Student: The target is trimethylguanosine synthase from leotiomyceta: MSVEGEVPPPEVKHYNSRDDVPQDIQKYWAQRYNIFSKYDDGVWLTDDAWFGVTPEPVATKIADHVAAARSLKKCIMIDAFAGVGGNAIAFARSNKWKRVYAIEKDPAVLQCAKHNAKIYGVEDKITWFEGDCFETIRLYLKDLGPYSVIFASPPWGGELTEESHPLRTYALHWR

The starting minibinder is: MRIIEDKDSPLADGVFNVIIEDDGEPYPVLFQYSVDPDFPSPADLLTREEFAAQARAYAERFVAVLRER

Co-folded model of the target and the binder:
């Protein structure tokens, strides 16, 4: 949970000009409105998040399809690797879930997600957890399991350890 | 508890559906595989077989967490 008065980490960014954008991010920033339609309302990302964030139209499509395909008993969405909030926001905006639980291990990334959810008007539909998703589910969410869908967009890239290669390394290989 | 890969799932492009079944109760675990040609993702570095193996490994960890009593 966010603590009021906490200063945002320096990793939390919003770029207003292409000239301020690191060169390896400029391609993604050029598509910023496809990624977040409300970007100019002050959307936050860490630099690494540009390489892994789900574009808003894709996140909306996923949210609509999942809502249509699920058993109606499944009224809880657990976004296990929430990132800067792209999918969690789409799930919340669909209005098909009694509650969206969003889990993000990196506190700077989580601050971005909370901020972005506020911009999209859905902060009150999402409950946030900072931490490892397996531990968070074990401690706080496992009784909801029968009512839940788990959505996972983990850091892929060959290794599953916490200190495996960052998404930025992946993007530098992908040209 | 068993894991059923939904290889033919039509949920959405870029979502890989793994169903965890416990006592006949399904627990859907949806893994984002989504690739946008204009926005490469880390999953694009994996073959479909590699992705499914990693998704199953994550699903098994979720099973262990959900089953713990």
């Amino acid at each position: 949970m966010s603590v009021e008065g906490e200063v945002p980490p320096p990793e939390v960014k919003h770029y207003n000009s292409r000239d301020d954008v690191p060169q390896d991010i400029q391609k993604y920033w050029a598509q910023r409105y496809n990624i977040f339609s409300k970007y100019d309302d002050g959307v936050w990302l860490t630099d690494d998040a540009w390489f892994g964030v789900t574009p808003e139209p894709v996140a909306t499509k996923i949210a609509d399809h999942v809502a249509a395909a699920r058993s109606l008993k499944k009224c809880i969405m657990i976004d296990a690797f929430a990132g800067v909030g792209g999918n969690a926001i789409a799930f919340a905006r669909s209005n098909k879930w009694k509650r969206v639980y969003a889990i993000e291990k990196d506190p700077a990334v989580l601050q971005c997600a909370k901020h972005n959810a506020k911009i999209y008007g859905v902060e009150d539909k999402i409950t946030w957890f900072e931490g490892d998703c397996f531990e968070t589910i074990r401690l706080y969410l496992k009784d909801l399991g029968p009512y839940s869908v788990i959505f996972a967009s983990p850091p892929w890239g060959g290794e599953l350890t916490e200190e495996s290669h960052p998404l930025r390394t992946y993007a530098l290989h992908w040209r | 508890m068993r894991i059923i890969e939904d290889k033919d799932s039509p949920l959405a492009d870029g979502v890989f559906n793994v169903i965890i079944e416990d006592d006949g109760e399904p627990y859907p675990v949806l893994f984002q595989y989504s690739v946008d040609p204009d926005f490469p993702s880390p999953a694009d570095l994996l073959t479909r077989e590699e992705f499914a193996a990693q998704a199953r490994a994550y699903a098994e960890r979720f099973v262990a967490v959900l089953r713990e009593r």

All structures and binding effects here are computational predictions, not experimental measurements.

Is the R69K variant worse at binding than the starting design?

Tutor: No, they're predicted to be comparable, so the start remains the incumbent. The binder's last residue only grazes target K142 and D143 as arginine, and K142 as lysine. Keeping the charge at such a marginal contact probably changes little.

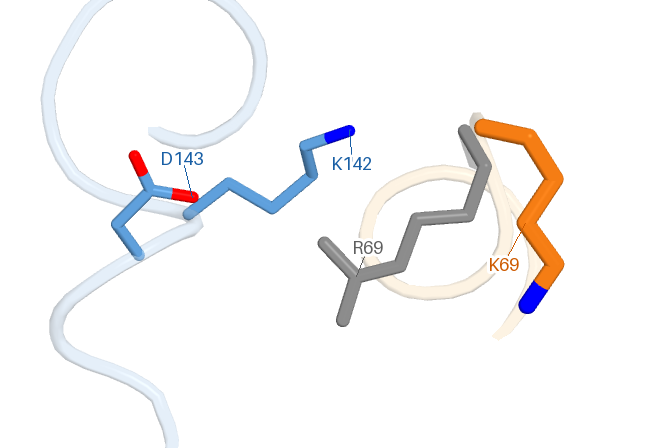
R69K beside target K142 and D143, with the old side chain gray, the new one orange and target residues blue. Each close-up shows one of several predicted models, with close polar atoms joined by dashes; some don't hold up in repeat predictions, and the text doesn't count them.

Student: D44G: good idea or bad idea for binding?

Tutor: Neither, really. Predicted binding holds steady, and the incumbent stays. This loop aspartate brushes target Y170, while glycine brushes W174. The pose shifts and binder L45 leaves Y170, suggesting that this contact is dispensable.

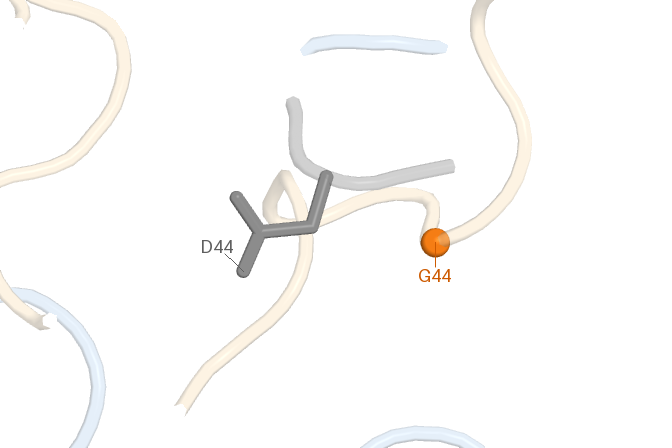
D44G, with the old binder laid onto the new pose and no target residue close enough to draw.

Student: Is the interaction likely to be reinforced by F39L with P40E?

Tutor: No, it's likely left as is, so neither is kept. Loop residue F39 rests against target Y28, Q31, N34, I35 and P55; the smaller leucine retains only Y28 and Q31. Position 40 trades packing on target W174 for a salt bridge with K27, which may offset that loss.

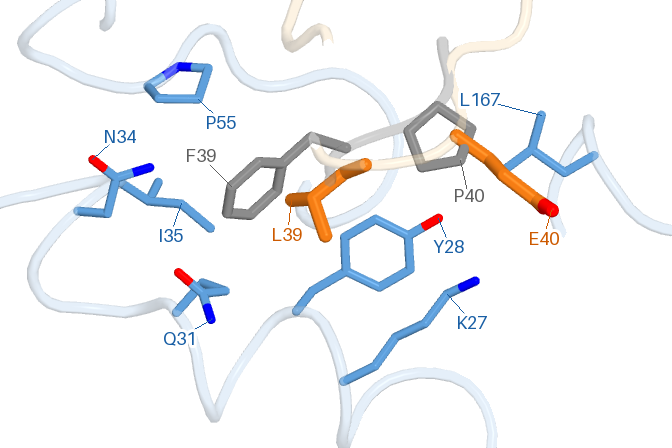
F39L and P40E with target K27, Y28, Q31, N34, I35, P55 and L167.

Student: Should F39H with F62P go into the affinity-maturation round?

Tutor: No; the pair is predicted to undermine binding severely. F39 has that loop contact, and the binder's helical F62 nestles among target A80, C133, F134, I137 and I150. The variant has no reliable pose, so its contacts are unknown. Proline removes the aromatic ring and tends to break helices, a plausible cause, though histidine may contribute.

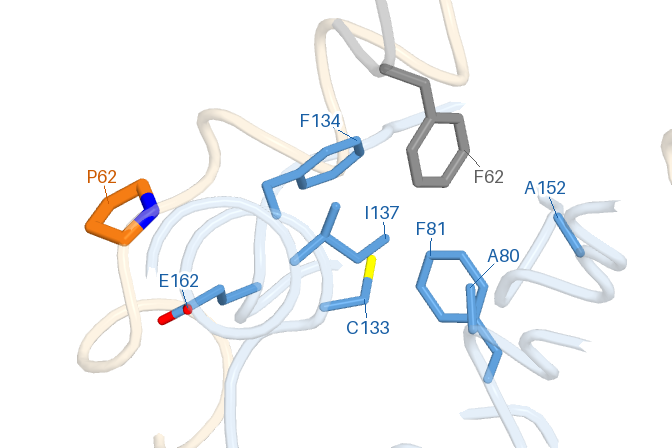
F62P laid onto the earlier design's pose, near target A80, F81, C133, F134, I137, A152 and E162.

Student: Is the variant with K7D and P40G worse at binding than the incumbent?

Tutor: No, they're comparable in the predictions, and the incumbent stands. Strand position 7 makes no lasting target contact with either charge. Glycine at 40 gives up proline's packing on target W174, which apparently matters little.

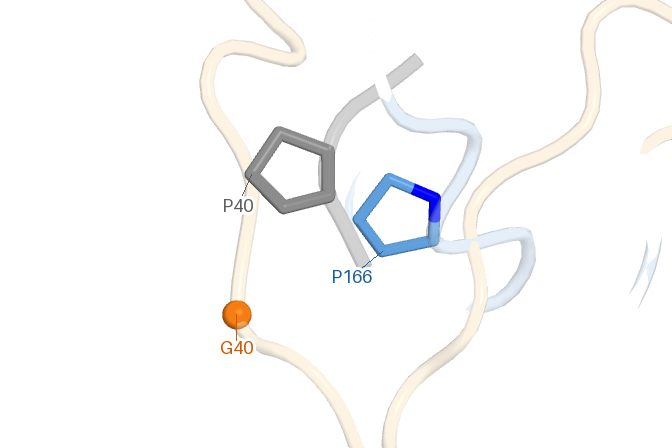
P40G near target P166, with the old binder laid onto the new pose.

Student: L45I plus R61Y: good idea or bad idea?

Tutor: Neither; modelled binding is about the same, so both are dropped. Isoleucine in the loop loses leucine's contact with target Y170. On the helix, tyrosine keeps arginine's packing on target F134 and adds L167, but the pose shifts and binder P42 leaves L167. The gains and losses may cancel.

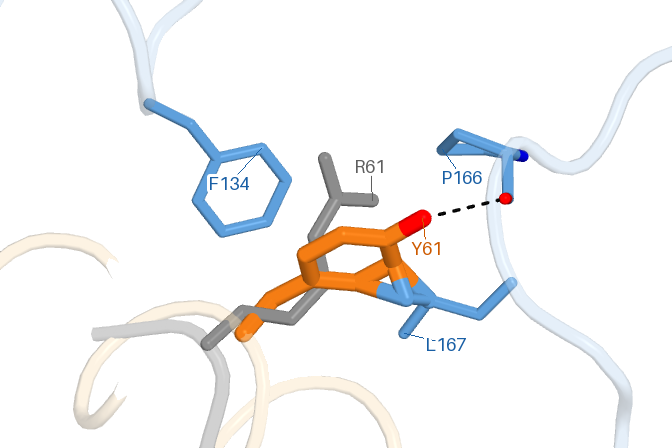
R61Y with target F134, P166 and L167.

Student: Is the interaction likely to be reinforced by D44S with V65A?

Tutor: Yes, likely reinforced, and this variant becomes the incumbent. Serine loses the faint contact with target Y170. Helical alanine keeps valine's contacts with target F134 and I137 but not R138. Meanwhile, binder Y58 gains a hydrogen bond to the backbone of target P155, and binder F62 reaches A152. The helix may settle better, but neither substitution can be credited alone.

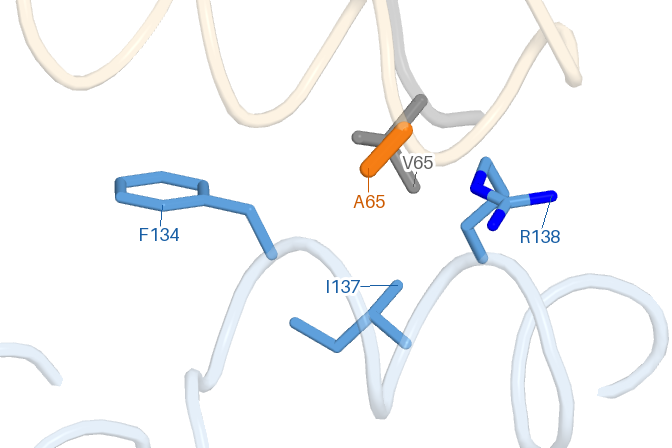
V65A with target F134, I137 and R138.

Student: Should L66F go into the maturation round?

Tutor: It's optional; predicted binding seems unaffected, so the incumbent keeps leucine. That helical residue touches target K142, and phenylalanine extends to I137, G145 and I150 as well. The ring evidently fits, but a wider contact need not improve a design.

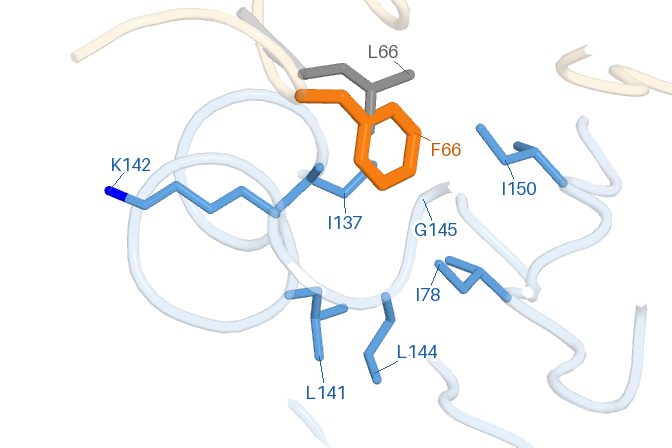
L66F with target I78, I137, L141, K142, L144, G145 and I150.

Student: Is the variant with D6A and V29I worse at binding than the incumbent?

Tutor: No, it's predicted to be far better, and it takes over. Position 6 has no persistent target contact before or after. Position 29 lies in the binder strand that pairs with the target's sheet, and both residues pack on target I150. Isoleucine suits strands and adds a carbon that may fill this hydrophobic site better. Binder Q32 also gains a backbone hydrogen bond to target W156, but so do several neutral variants. The contacts don't explain so large a gain or reveal which substitution supplies it.

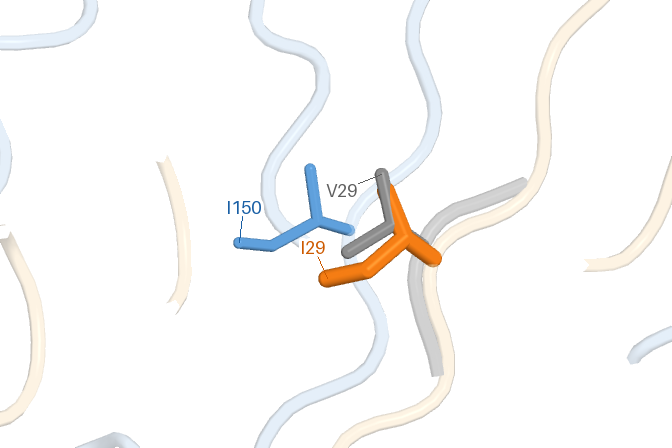
V29I with target I150.

Student: Y33F with F62N: good idea or bad idea?

Tutor: Bad idea; predicted binding drops sharply, and no dependable pose emerges. In the incumbent, loop residue Y33 lies against target W156, and F62 fills the hydrophobic patch around target F134 and I137. Y33F removes only a hydroxyl, whereas asparagine is small and polar. Both variants lacking F62 fare very poorly, which implicates it, although each carries another substitution.

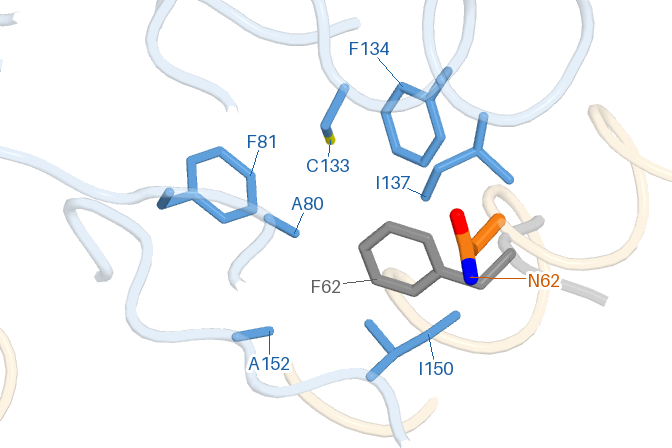
F62N with target A80, F81, C133, F134, I137, I150 and A152.

Student: Is the interaction likely to be reinforced by A12E with R61K?

Tutor: No, likely undermined, so the incumbent stays. The binder's loop alanine packs on target I62; glutamate keeps that, touches target K61 and hydrogen-bonds to H65. The binder's new lysine still meets target F134. These contacts don't account for the decline. Partly burying a charge beside I62 could be costly, or lysine could cover F134 less well.

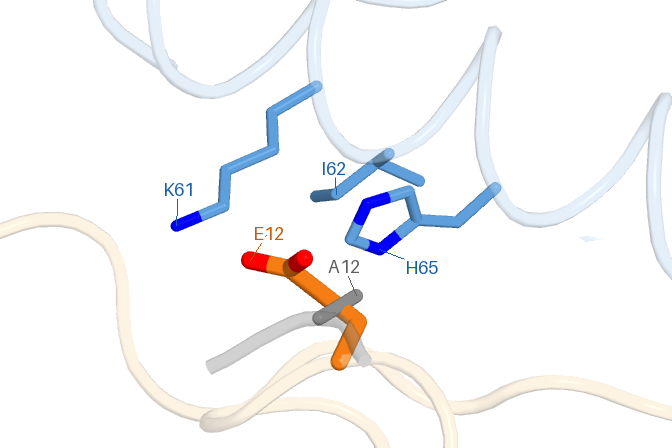
A12E with target K61, I62 and H65.

Student: Should L30F with Q32M go into the maturation round?

Tutor: No; together they seem to undermine predicted binding badly. Both sit on the binder's pairing strand and keep their backbone hydrogen bonds. Phenylalanine adds target A69 to leucine's V66 and V149, while methionine packs more widely but loses glutamine's hydrogen bond to target T54. The pose shifts, and binder E25 and P26 lose their polar links to target K74. Extra bulk may displace the strand, and the missing bond may add to the cost.

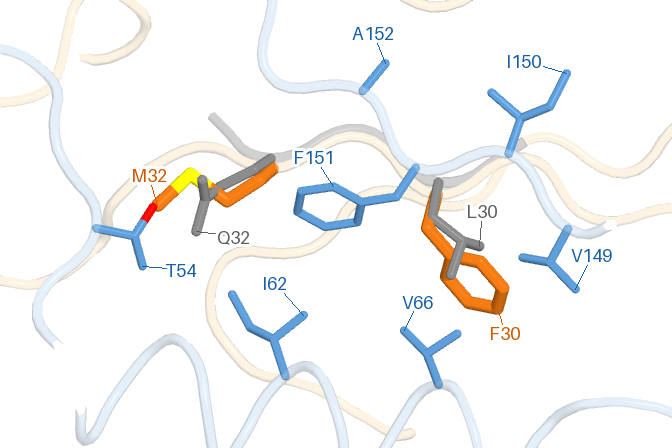
Q32M and L30F with target T54, I62, V66, V149, I150, F151 and A152.

Student: Is the variant with P40F and L46Y worse at binding than the incumbent?

Tutor: Yes, predicted to be far worse. P40 has no stable contact in this incumbent, and phenylalanine only skims target K27, Y28 and F51. Tyrosine at 46 adds target W156 to leucine's G157 contact, while binder A43 loses W156 and binder F39 loses K27. Since variants with glutamate or glycine at 40 are tolerated, crowding of the loop by large rings is a likelier explanation than losing proline.

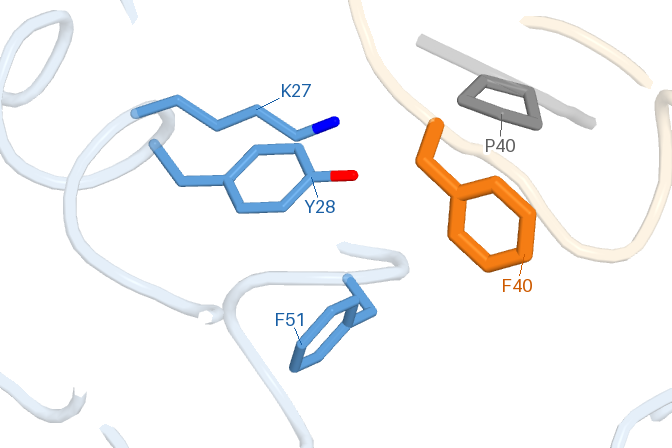
P40F with target K27, Y28 and F51.

Student: F31P with Q32N: good idea or bad idea?

Tutor: Bad idea; computed binding falls steeply. Binder F31 packs on target A152, P154 and W156, while Q32 hydrogen-bonds to T54, A152 and W156. Their replacements hardly reach the target, those bonds vanish and the pose moves. Proline lacks a backbone NH and fits strands poorly, and asparagine is shorter than glutamine, so either could loosen the pairing.

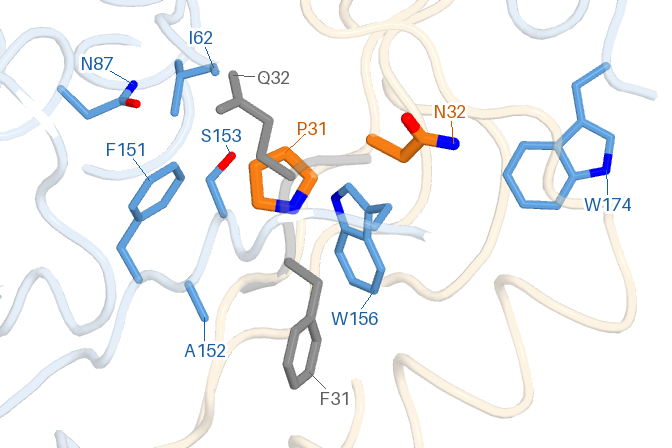
Q32N and F31P with target I62, N87, F151, A152, S153, W156 and W174.

Student: Is the interaction likely to be reinforced by A65I?

Tutor: Yes, likely reinforced, making this the new incumbent. Alanine here touches target I137 and R138, and isoleucine adds F134. As the only substitution, it earns the credit, probably by covering more hydrophobic surface. The earlier gain with V65A and D44S therefore doesn't show that this position needs to be small.

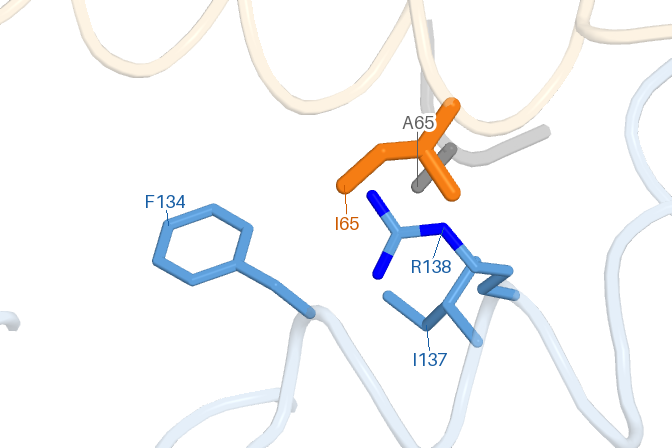
A65I with target F134, I137 and R138.

Student: Which design comes out best overall?

Tutor: That one, which carries D6A, V29I, D44S and V65I relative to the start. It is predicted to bind far better, with a confidently modelled interface.

Its sequence is: MRIIEAKDSPLADGVFNVIIEDDGEPYPILFQYSVDPDFPSPASLLTREEFAAQARAYAERFVAILRER

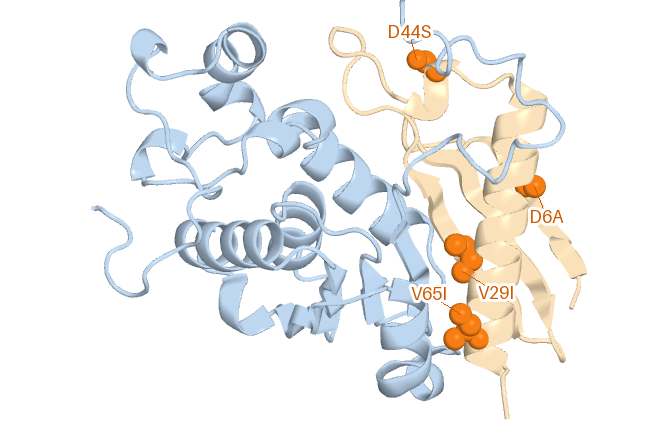
The final complex, with the target pale blue, the binder pale orange and side chains that differ from the start as orange spheres.

Student: What does this target want from a binder?

Tutor: The predictions favor a strand whose positions 28, 30 and 32 pair with the backbone of target I150 and A152. Along it, the best design has isoleucine at 29 against target I150, leucine at 30 against V66, phenylalanine at 31 against W156, and glutamine at 32 bonding to T54. The binder's acidic E25 meets target K73 and K74.

They also favor a hydrophobic helix face, with Y58 against target F134 and W156, F62 in the patch around F134 and I137, and isoleucine at 65 beside it. Binder positions 7, 44 and 69 seem more forgiving.

They disfavor variants that put proline in the pairing strand or helix, make 62 polar, replace L30 and Q32 together, or add rings at both 40 and 46. Most of that evidence comes from paired substitutions, so individual blame remains uncertain.